# Substitutions in a nanobody against a bacterial CMP/dCMP-type deaminase

The nanobody covers a surface formed mainly by the target's N-terminal helix, the loop that follows it and a neighbouring strand. The target is a bacterial CMP/dCMP-type deaminase domain-containing protein.

Target sequence: MISFDEMEQVAHQLISPTQLNKYIKYGHVGAVIQSKSGHIYTGINIDTACSMGFCAEHGAIAEMIKQGETRIIRMIAVNRHGNILPPCGRCREFISQIHPENIHAEVKVTQEKVLLLSELLPFDWKKQY

Starting nanobody: QVQLVESGGGLVQPGGSLRLSCAASGFTLSGVGMYWVRQAPGKGPEWLSHMSKNGIFIKYTDSVKGRFTISRDNAKNTLYLQMNSLKPDDTAVYYCVAMVLTRILLKYWGQGTQVTVSS

Residues are numbered sequentially along each chain, not by an antibody scheme. All structures and outcomes are computed predictions, untested by experiment. Each trial modifies the baseline, the best design so far, and every substitution is in the binder.

## 1. S52F and F57G

In CDR2, S52 rests against target Q13, and F57 against target H12 and G82. With S52F and F57G, the design ranks lower and is dropped. No reliable binding pose emerges, so crowding at position 52 and loss of the ring at 57 are only possible explanations.

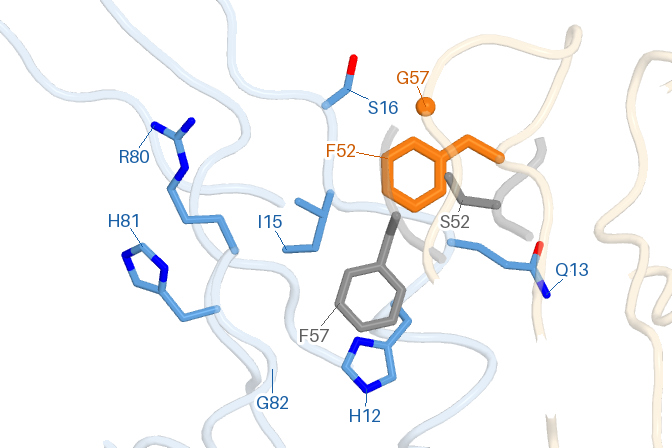
S52F and F57G near target H12, Q13 and G82, with old side chains gray, new ones orange and target residues blue. Here and below, any dashes link polar atoms that lie close in one sampled model; the text counts only contacts that most of the models share.

## 2. G33Q and F57Y

G33Q adds a CDR1 side chain where glycine grazes target Q13, while F57Y adds a hydroxyl to the ring lying on target H12 and G82. The result is a poorer predicted binder, and the baseline stands. Its placement is too uncertain for contacts to explain why.

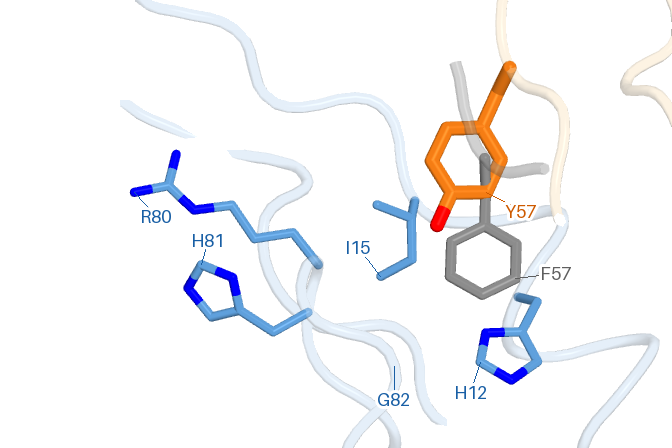
F57Y beside target H12, H81 and G82.

## 3. S52N and I104L

S52N changes the serine against target Q13, and I104L a CDR3 residue that skims target G38 and H39. The rank is essentially unchanged, and neither is kept. N52 retains the Q13 contact and hydrogen-bonds to the target I15 backbone, while L104 stays peripheral. The new bond may only repay the cost of displacing water.

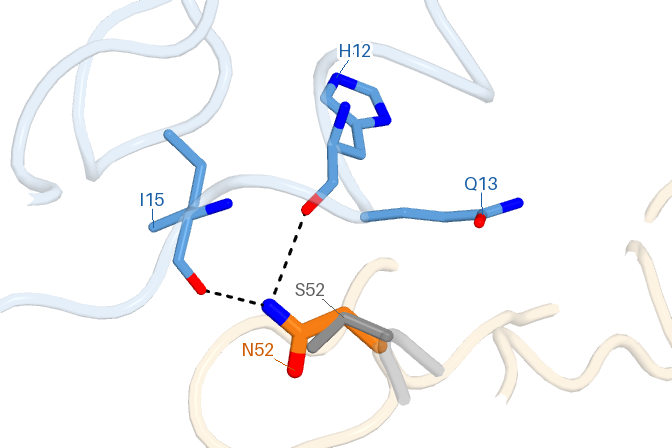
S52N with target H12, Q13 and I15.

## 4. L101T, I104Q and L105I

In CDR3, L101 contacts target I40, I104 lies at the interface edge, and L105 covers target I2, E6 and V10. Combining L101T, I104Q and L105I leaves the design about level with the baseline, which stays. T101 and I105 both reach target V10 and I40, but the contact with target I2 goes, as does binder H50's hydrogen bond to target H12. Gains and losses may cancel.

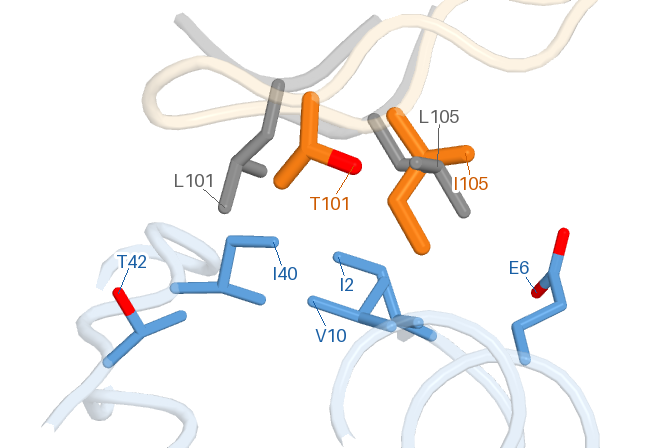
L101T and L105I among target I2, E6, V10 and I40.

## 5. S52G, N54D and L101M

S52G and L101M replace residues touching target Q13 and I40, respectively, and N54D replaces one that hydrogen-bonds to the target I15 backbone. This design ranks lower and is discarded. It has no dependable pose. Aspartate cannot donate a side-chain hydrogen bond as asparagine does, but any of the three could be responsible.

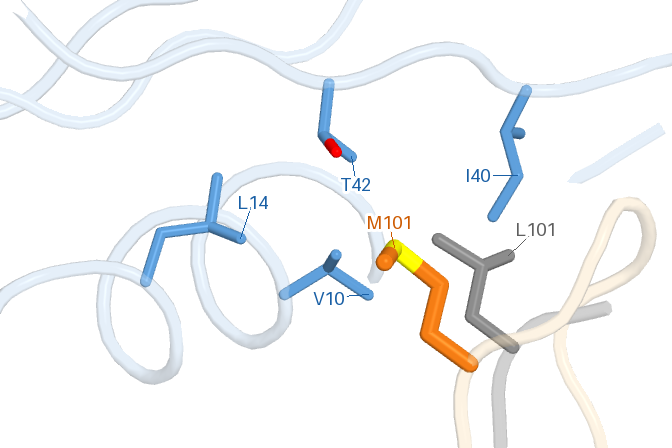
L101M near target V10, L14 and I40.

## 6. S52T and L101I

S52T and L101I put β-branched side chains at the positions contacting target Q13 and I40. The pair gives a better predicted binder and becomes the baseline. T52 stays on Q13, I101 moves from I40 to target V10 and Q13, and binder F57 gains target H81. These less flexible side chains may fit the helix more closely, though their effects cannot be separated.

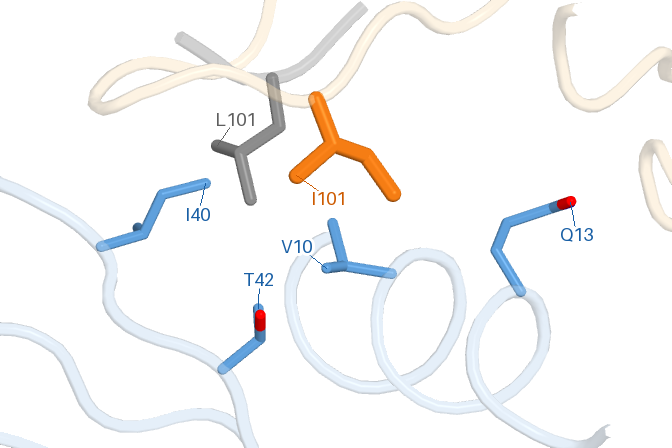
L101I with target V10, Q13 and I40.

## 7. M99Q and I101L

M99Q makes a CDR3 residue lying against target Q9 polar, and I101L reverses the substitution beside target V10 and Q13. The variant ranks lower, so M99 and I101 remain. Q99 hydrogen-bonds to Q9, L101 returns to target I40, and binder H50 leaves target H12 for Q9 and Q13. A polar bond may be a poor exchange for nonpolar packing on the helix.

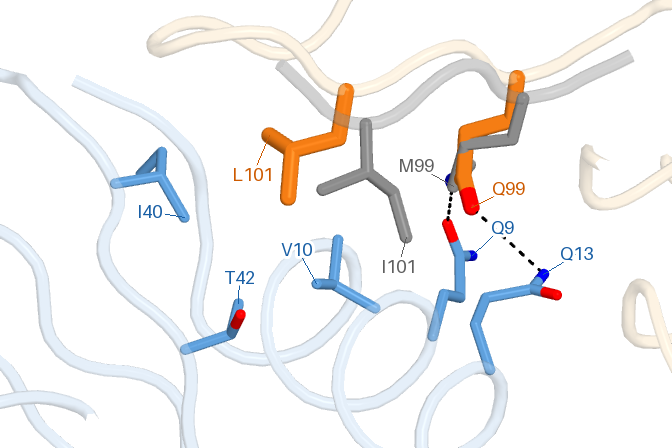
M99Q and I101L around target Q9, V10, Q13 and I40.

## 8. G31E and K107Y

G31 in CDR1 has no consistent target contact, whereas K107 in CDR3 forms a salt bridge with target E6. With G31E and K107Y the design ranks higher, and both carry forward. Y107 hydrogen-bonds to E6, E31 remains off the interface, and binder M99 gains target V10. Binder H50 shifts as in trial 7, so that shift alone does not decide the outcome. The salt bridge appears dispensable, but the source of the gain is unclear.

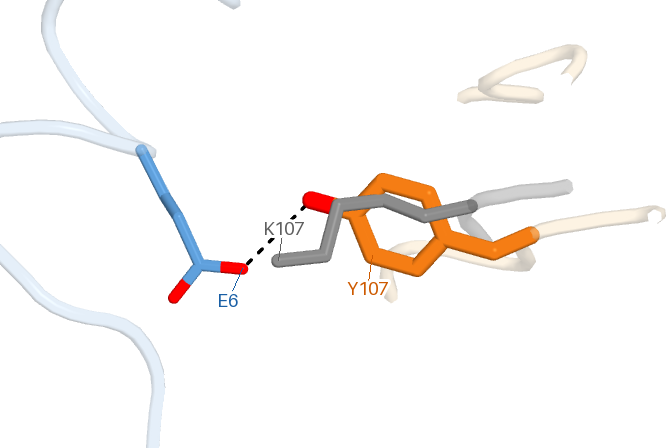
K107Y next to target E6.

## 9. Y35F, K53H and T102G

Binder Y35 and T102 only brush target Q9 and I40, respectively, and the backbone of binder K53 hydrogen-bonds to target Q13. Together, Y35F, K53H and T102G make a better predicted binder, the new baseline. F35 settles against Q9, H53 keeps the existing bond and adds one to the Q13 backbone, and G102 remains marginal. Closer engagement of the helix is a plausible cause.

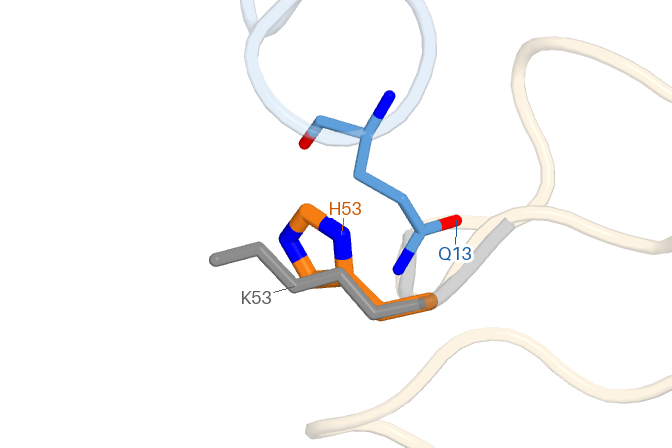
K53H beside target Q13.

## 10. F35L and I101T

F35L removes the ring against target Q9, and I101T puts a smaller, polar residue at the contact with target V10 and Q13. The design ranks lower, and neither is retained. L35 scarcely reaches Q9 and T101 holds only V10. Thinner packing on the helix probably outweighs a salt bridge gained between binder K59 and target E8.

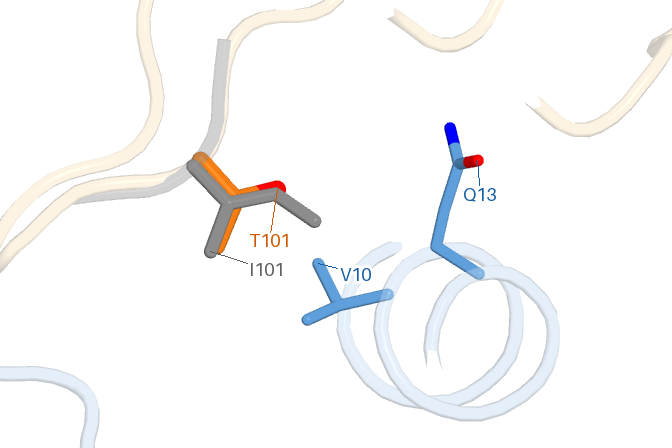
I101T with target V10 and Q13.

## 11. L29F and I56Y

L29 in CDR1 makes no lasting target contact, and I56 in CDR2 lightly touches target I15, S16 and P17. L29F with I56Y ranks higher, and both enter the baseline. Y56 lies against target I15, P17 and R80 and hydrogen-bonds to the R80 backbone. F29 still makes no lasting contact, so the tyrosine spanning two target loops is the likelier contributor, although it is not tested alone.

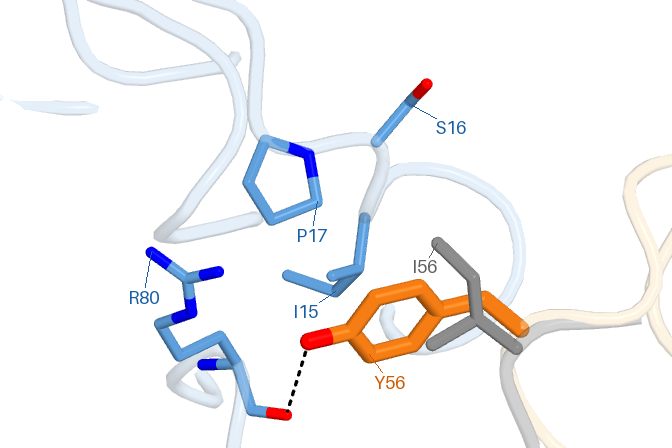
I56Y among target I15, S16, P17 and R80.

## 12. F35D and Y56R

F35D and Y56R exchange rings for charges, one at target Q9 and the other at target I15, P17 and R80. A poorer predicted binder results, and both rings stay. D35 loses Q9, while R56 keeps P17 but brings its positive charge close to R80. Binder F57 also loses target I15 and H81. Lost packing and repulsion probably both contribute.

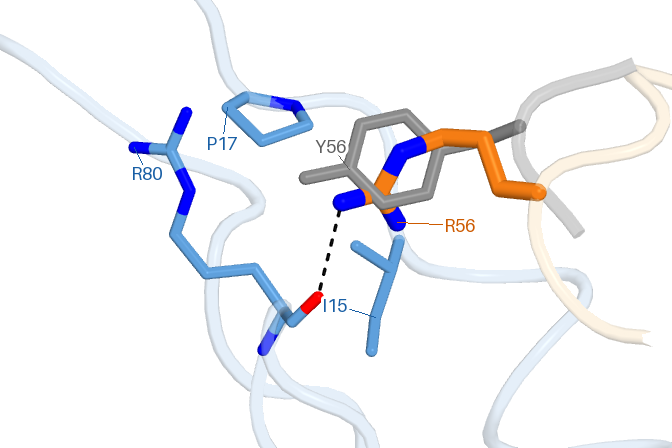
Y56R near target I15, P17 and R80.

## 13. G102D and R103L

Binder G102 grazes target I40. Its neighbour R103 lies on target H39 and Y41, bonds to the I40 backbone through both backbone and side chain, and forms a salt bridge with target E63. With G102D and R103L, the design ranks lower and is set aside. L103 preserves the packing and backbone pairing but loses arginine's polar contacts, a likely cost. D102 finds no stable partner.

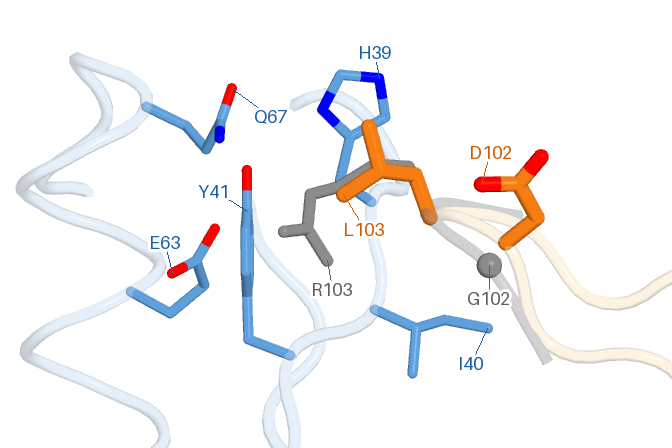
G102D and R103L with target H39, I40, Y41 and E63.

## 14. R103I and I104W

R103I replaces the same arginine, and I104W enlarges a residue skimming target G38 and I40. This pair ranks lower, leaving the baseline unchanged. I103 keeps target H39 and the backbone pairing but loses target Y41, the salt bridge and the side-chain bond to I40. W104 rests on G38 and H39, apparently without compensating.

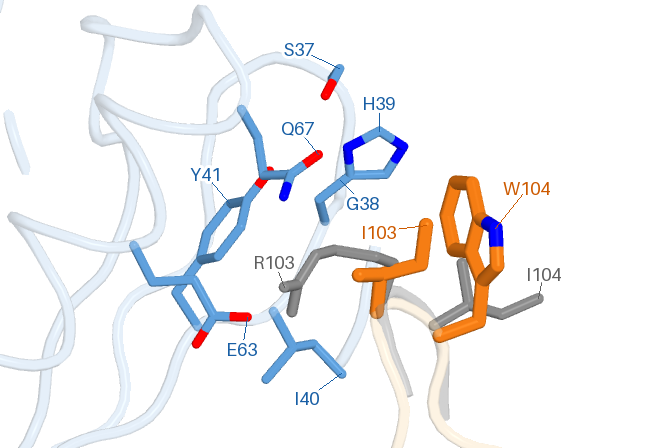
R103I and I104W beside target G38, H39, I40, Y41 and E63.

## 15. H50T, G102N and L105I

Binder H50 contacts target Q9, G102 brushes target I40, and L105 covers target I2, E6 and V10. H50T, G102N and L105I yield a far poorer predicted binder, and none is kept. T50 and N102 make no steady contact, while I105 adds I40. Binder I101 trades target Q13 for I40, and binder R103 loses its side-chain bond to the I40 backbone. Reduced helix contact and a shifted CDR3 may combine, though the contacts do not clearly explain so large a drop.

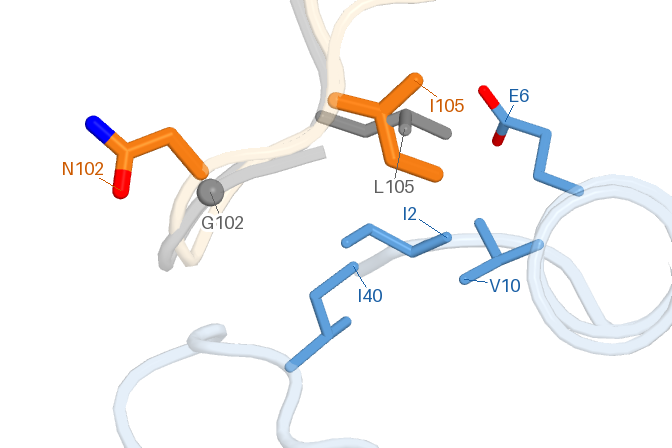
G102N and L105I around target I2, E6, V10 and I40.

## Best design and what the target favors

The best design comes from trial 11 and ranks far higher than the start, with a confidently predicted interface. It carries L29F, G31E, Y35F, S52T, K53H, I56Y, L101I, T102G and K107Y.

Final sequence: QVQLVESGGGLVQPGGSLRLSCAASGFTFSEVGMFWVRQAPGKGPEWLSHMTHNGYFIKYTDSVKGRFTISRDNAKNTLYLQMNSLKPDDTAVYYCVAMVIGRILLYYWGQGTQVTVSS

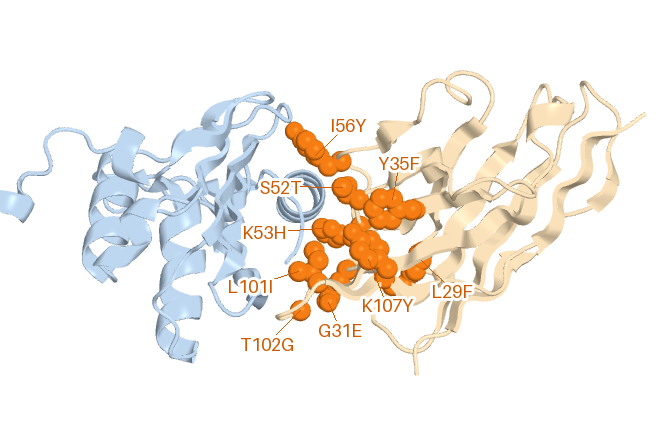
The whole final complex, with the target pale blue, the binder pale orange and side chains that differ from the start as orange spheres.

Along the target helix, the predictions favor close, largely nonpolar packing: binder F35, H50, M99, I101 and L105 together cover target E6, Q9, V10 and Q13, and binder Y107 hydrogen-bonds to E6. Near the helix end, they favor a compact threonine at binder position 52 and hydrogen-bonding side chains at 53 and 54, facing the backbone of target Q13 and I15. The target loops suit aromatic rings at binder positions 56 and 57. At the strand, they favor arginine at binder position 103, which pairs with target I40 and reaches target E63.

The predictions disfavor smaller or more polar replacements for binder F35, H50 and M99, positive charge beside target R80, loss of the CDR2 rings, and aliphatic replacements for binder R103. Because every trial combines substitutions, these preferences for single positions remain inferences.